# Mutational analysis of a nanobody against a PIN domain-containing protein

The target was a PIN domain-containing protein with the sequence: MSEIIMDTNILCSGLYSASGASFKILEHLAAGRIRLALSTPLLFEYEDVLKRNQTKLNLLDEDIDVVLDNLCAFSRFQKVYFLWRPYLPDAKDDLVLELAVAAKVKTVVTHNLKDFVGIDKFGVEAIVPKTLLERL

The starting nanobody, numbered sequentially along its chain, was: EVQLVESGGGLVQPGGSLTLSCAASGSSISLYDVAWYRQAPGKKRELVAGIRRSGKIGYMDSVKGRFTISRDNAKNSVYLQMNSLRAEDTAVYYCAARPEYSFLYNYWGQGTLVTVSS

None of these binders was made or assayed, and all structures and binding effects are computed predictions.

## CDR3 and the hydrophobic face of the target

The first variant carried the binder mutations Y101I+S102R in CDR3, where Y101 had rested against target F74 and S102 had formed a backbone hydrogen bond to target N70. Set against the starting sequence, its predicted binding was inferior. No reliable pose emerged, so the loss could not be traced to a particular contact or mutation.

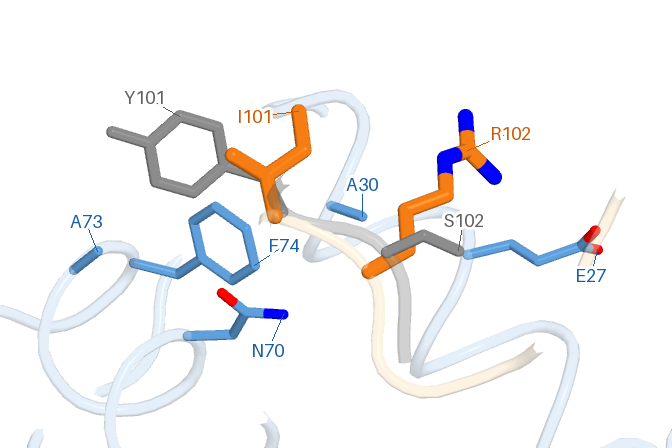
Y101I+S102R is overlaid on the parent's pose near target E27, A30, N70, A73 and F74, with old side chains gray, new ones orange and target residues blue. Only one of the repeated predictions is pictured each time, with dashes for its possible hydrogen bonds; the description keeps to bonds found in a majority of the models.

P99G replaced a CDR3 proline that had no persistent contact with the target. In the model, the mutation seemed inconsequential for binding, and it was not retained. Glycine made no lasting contact either, suggesting that the loop did not depend on proline's rigidity here.

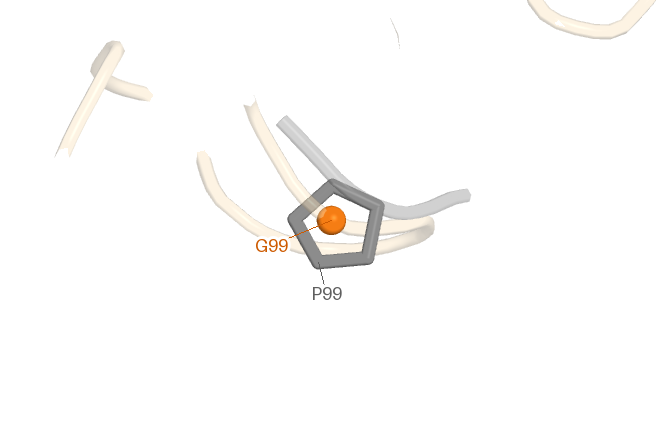
P99G is shown with no target residue close enough to be drawn.

Y101G+L104G removed two CDR3 side chains, the tyrosine lying against target F74 and the leucine covering target L15, A18 and F23. With both mutations made, the nanobody was predicted to bind far better, and this variant became the parent sequence. G101 only grazed target A30, N70 and F74, and G104 had no stable partner, while binder R98 gained packing against target V66. The glycines may have let the loop settle differently, but the contacts did not fully explain so large a gain, and neither mutation could be credited alone.

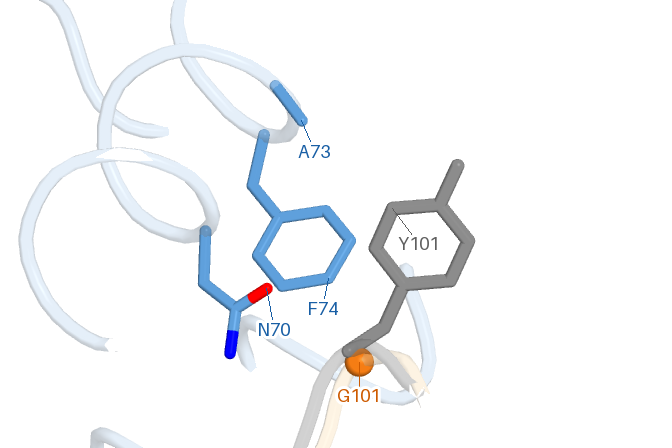
Y101G is shown with target N70, A73 and F74.

F103W enlarged a CDR3 ring that sat among target L26, L29, A30, V67, N70, L71 and F74, a mostly hydrophobic surface formed by helices. The computed verdict was that binding worsened. Tryptophan added a hydrogen bond to the backbone of target L26 but lost contact with L29 and A30. In this parent sequence, the new bond may not have compensated for the lost packing.

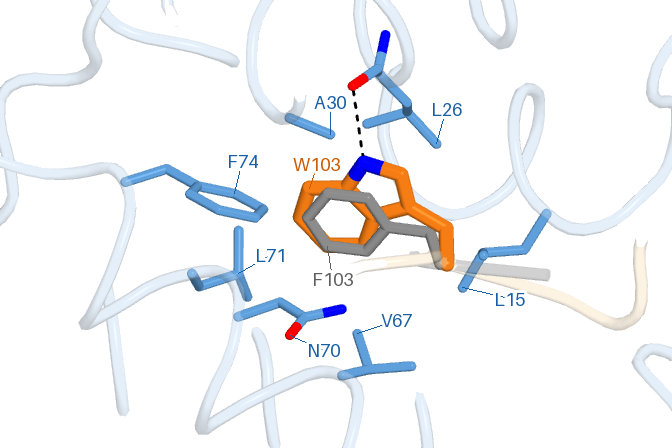
F103W is shown with target L15, L26, A30, V67, N70, L71 and F74.

## The acidic patch and neighboring CDR2 residues

R52Y+G104L exchanged a CDR2 arginine lying against target E62 and returned leucine to a position where glycine had no stable contact. In the predictions this variant looked like a far better binder than the parent sequence, which it replaced. Y52 packed against target E62 and D63 and hydrogen-bonded to D63, while L104 met target L15 and F23. Elsewhere, binder K56 gained a salt bridge to target D65, and binder Y105 a hydrogen bond to target D63. Tyrosine plausibly suited this acidic helix by offering both a flat ring and a hydrogen-bond donor, although its contribution was not separated from that of leucine.

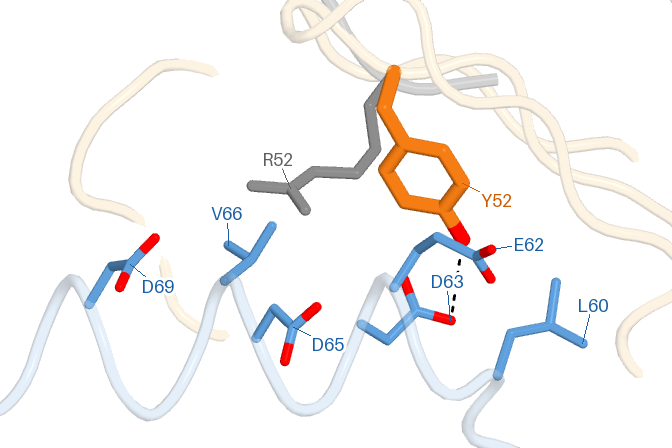
R52Y is shown with target L60, E62, D63, D65, V66 and D69.

D33L+R98K altered a CDR1 aspartate that brushed target V66 and a CDR3 arginine that leaned on V66 and formed a salt bridge with target D63. Compared with the parent sequence, its computed binding was far inferior. L33 packed against V66, but K98 held no steady contact. Binder F103 gained target L15 and A30, whereas binder L47, K56 and Y105 lost their respective contacts with target L59, D65 and D63. Positive charge alone may have been unable to replace arginine's longer reach and broad guanidinium group, though D33L could also have contributed.

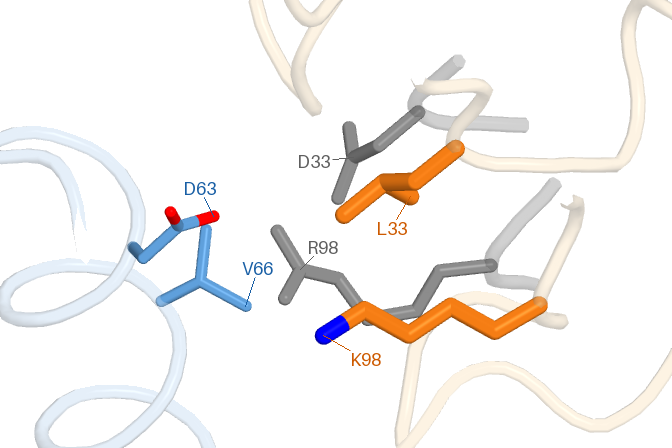
D33L+R98K is shown with target D63 and V66.

Y52W substituted a larger ring for the tyrosine that lay along target E62 and D63 and hydrogen-bonded to the latter. Placed in the parent sequence, it seemed unfavorable to modelled binding. Tryptophan preserved those interactions and also reached target L60, so the contacts did not account for the decline.

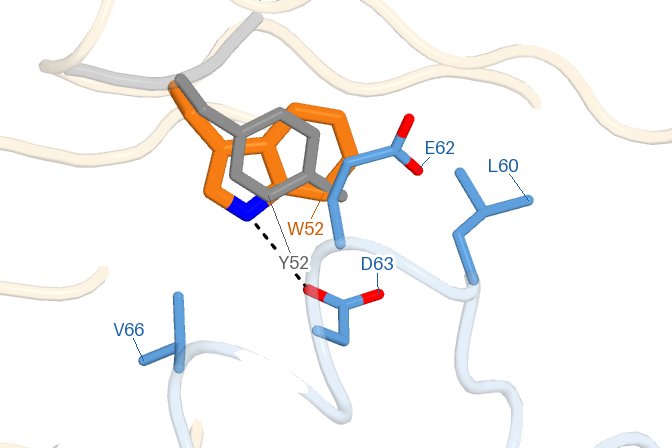
Y52W is shown with target L60, E62, D63 and V66.

Y52T put a short, hydroxyl-bearing side chain in place of the same tyrosine beside target E62 and D63. With this mutation, the nanobody was expected to bind less well. T52 only skimmed E62, and binder K56 and M60 lost their respective contacts with target D65 and L60. Threonine was probably too short to reproduce the ring's packing or bring its hydroxyl to D63.

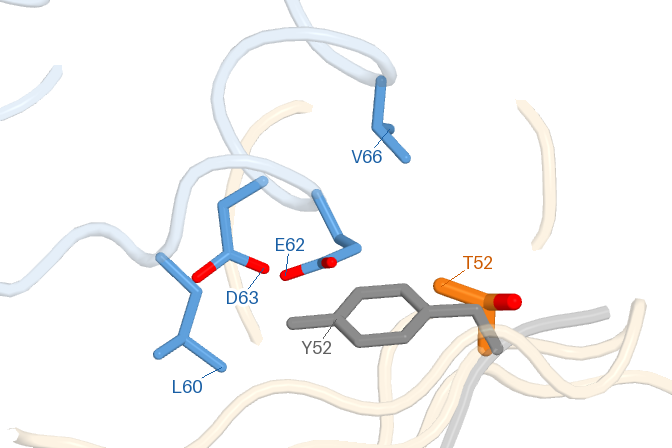
Y52T is shown with target L60, E62, D63 and V66.

I57R introduced a positive charge at a CDR2 position in marginal contact with target E62. The predicted verdict was that binding held steady. Arginine remained just as peripheral, and the salt bridge from binder K56 to target D65 disappeared, which suggested that this bridge contributed little.

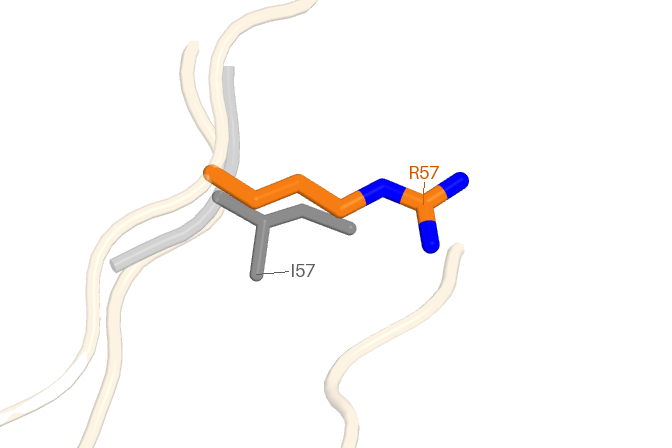
I57R is shown with no target residue near enough to appear.

## Side chains around the hydrophobic face

G101Y+S102A changed a glycine that lightly touched target A30, N70 and F74, together with the serine that made a backbone hydrogen bond to N70. As modelled, the variant looked like neither a better nor a worse binder than the parent sequence. Y101 rested on target F74 and A102 kept the bond, consistent with an interaction that needed no serine hydroxyl.

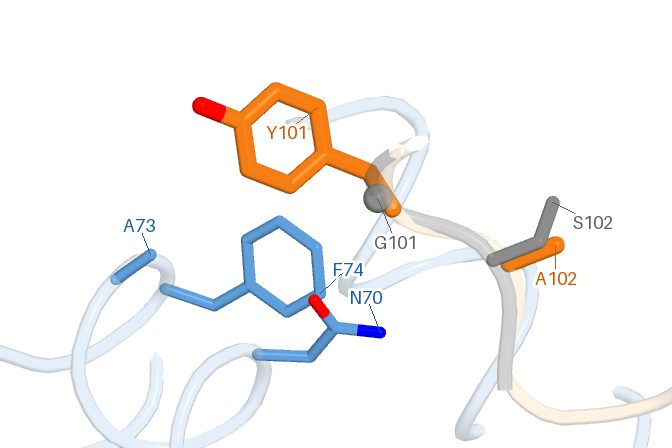
G101Y+S102A is shown with target N70, A73 and F74.

G101Y alone replaced the same glycine at the edge of target A30, N70 and F74. Its predicted binding was indistinguishable from that of the parent sequence, which kept its glycine. The ring again met F74, and binder F103 gained contact with target L15. An aromatic side chain at position 101 thus appeared optional in this background.

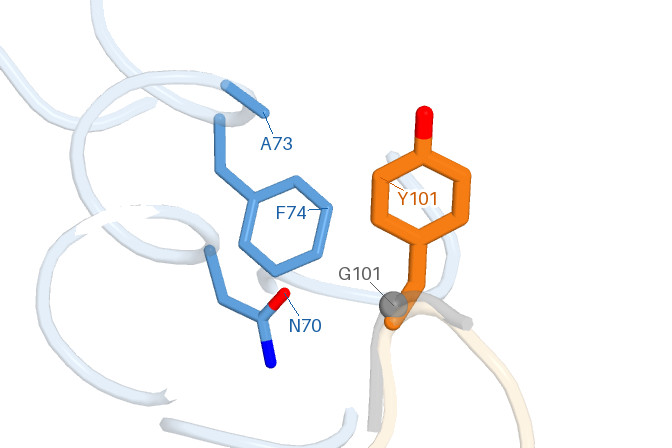
G101Y is shown with target N70, A73 and F74.

D33S+L104S placed serines where the aspartate had grazed target V66 and the leucine had covered target L15 and F23. The pair seemed inconsequential for computed binding. S33 had no persistent partner, S104 still touched F23, and binder F103 picked up target A30. A large hydrophobic side chain at position 104 was apparently dispensable, at least alongside D33S.

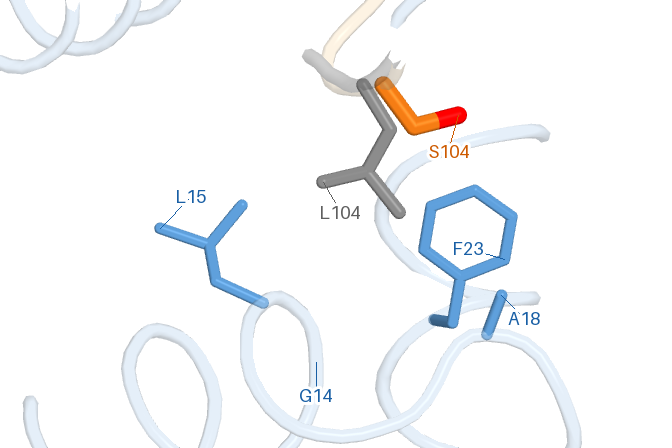
L104S is shown with target G14, L15, A18 and F23.

## CDR2 and CDR3 across both surfaces

Y52N+F103V removed two aromatic rings, one engaging target E62 and D63 and the other nestled among target L26, V67, N70, L71 and F74. With both replaced, the nanobody was predicted to bind far worse. It could not be placed on the target with confidence. The smaller side chains probably sacrificed packing, but the loss could not be divided between them.

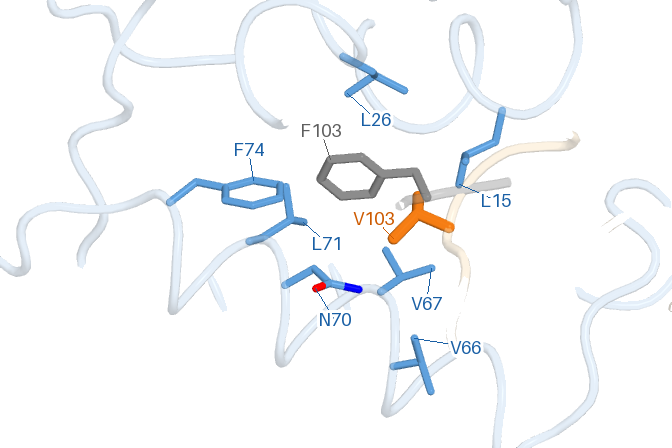
F103V is shown with target L15, L26, V66, V67, N70, L71 and F74.

Y59T shortened a CDR2 tyrosine that made only glancing contact with target L60. The modelled verdict was unchanged binding. Threonine touched L60 just as lightly, and binder K56 lost its salt bridge to target D65, so neither the ring nor the bridge appeared essential.

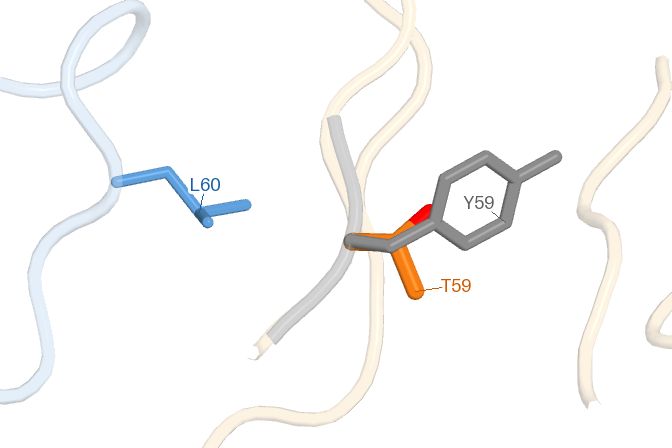
Y59T is shown with target L60.

I57K replaced the isoleucine at the fringe of target E62 with lysine. In the predictions, it looked like no better or worse a binder than the parent sequence. Lysine scarcely reached E62, and the bridge between binder K56 and target D65 was again absent. Like arginine at this position, it probably sat too far out to form a useful ion pair.

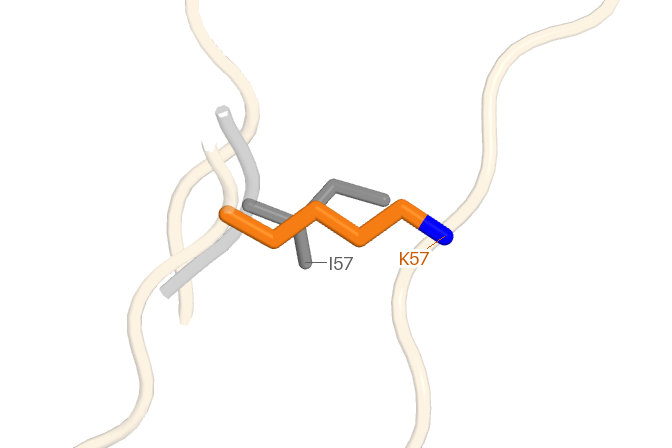
I57K is shown with no target residue close enough to be drawn.

R98H changed only the arginine that paired with target D63 and leaned on target V66. Set against the parent sequence, its predicted binding was inferior. Histidine made slight contact with target V66 and N70 and formed no salt bridge, presumably because it is shorter and mostly uncharged at neutral pH.

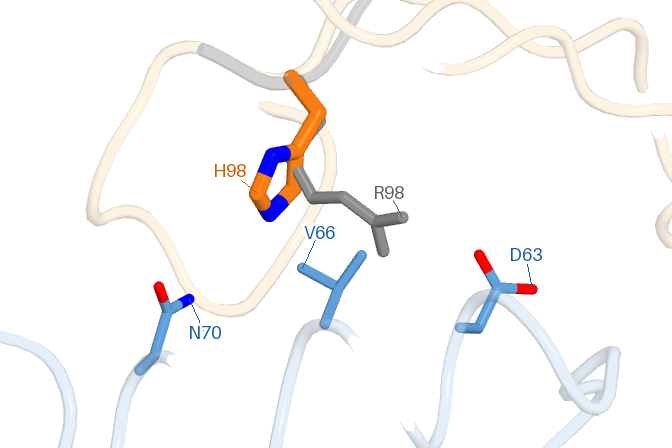
R98H is shown with target D63, V66 and N70.

R98V+L104Y replaced that arginine at target D63 and V66, along with the leucine against target L15 and F23. The combination seemed highly unfavorable to computed binding. No dependable pose was obtained. Valine cannot form a salt bridge, a likely cause given the other substitutions of R98, although a penalty from the bulkier Y104 could not be excluded.

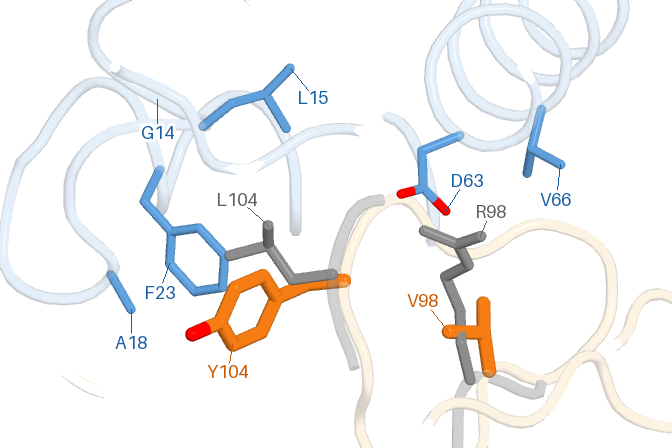
R98V+L104Y is shown with target G14, L15, A18, F23, D63 and V66.

F103W was introduced into the parent sequence carrying Y52 and L104, in which the phenylalanine contacted target L26, V67, N70, L71 and F74. With this mutation the nanobody was predicted to bind better, and it was retained. Tryptophan kept all those partners, added target F23 and hydrogen-bonded to the backbone of L26. Before R52Y+G104L, the same mutation had been unfavorable and had cost contacts with target L29 and A30. Here those contacts were already absent, which may explain why the larger ring brought a net gain.

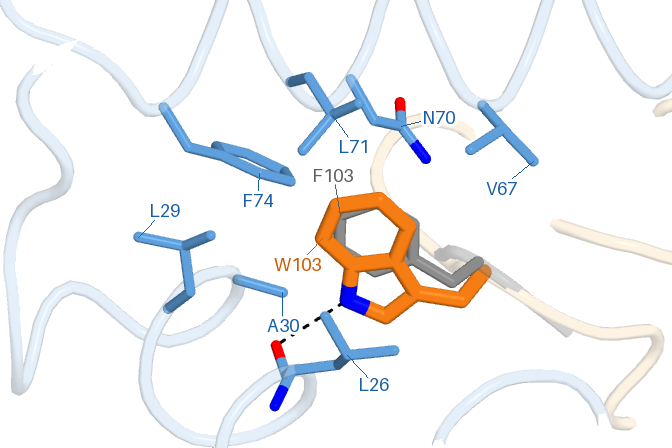
F103W is shown with target L26, L29, A30, V67, N70, L71 and F74.

## The interface as a whole

The highest-ranked design differed from the start by R52Y+Y101G+F103W and had the sequence: EVQLVESGGGLVQPGGSLTLSCAASGSSISLYDVAWYRQAPGKKRELVAGIYRSGKIGYMDSVKGRFTISRDNAKNSVYLQMNSLRAEDTAVYYCAARPEGSWLYNYWGQGTLVTVSS

It was predicted to bind far better than the starting nanobody, with a confidently modelled interface. Its framework also took part: binder R45 and L47 formed backbone hydrogen bonds to target N58, L47 lay along the target loop from N58 to L60, and binder M60 touched target L60.

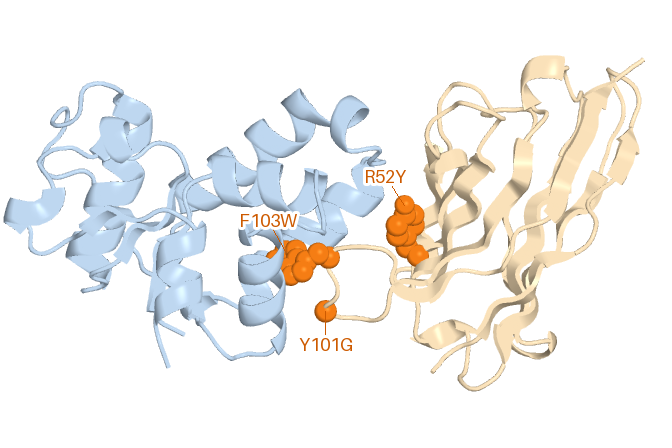
The final complex is shown with the target pale blue, the binder pale orange and side chains that differ from the start as orange spheres.

Overall, the predictions favored an interface carried by binder positions 52, 98 and 103. At 52, tyrosine was preferred to tryptophan or threonine for packing along target E62 and D63 and hydrogen-bonding to D63. At 98, arginine paired with target D63 and covered V66, and every variant that replaced it fared worse. Position 103 called for a large aromatic ring against the hydrophobic face, with tryptophan surpassing phenylalanine only in the background containing Y52 and L104.

The predictions were more permissive at binder positions 57, 59 and 101, and tolerated small side chains at 102 and 104 within paired mutations. Extra positive charge at 57 brought no benefit. They favored avoiding replacement of R98, shrinking of Y52 alone or together with F103, and the Y101I+S102R combination.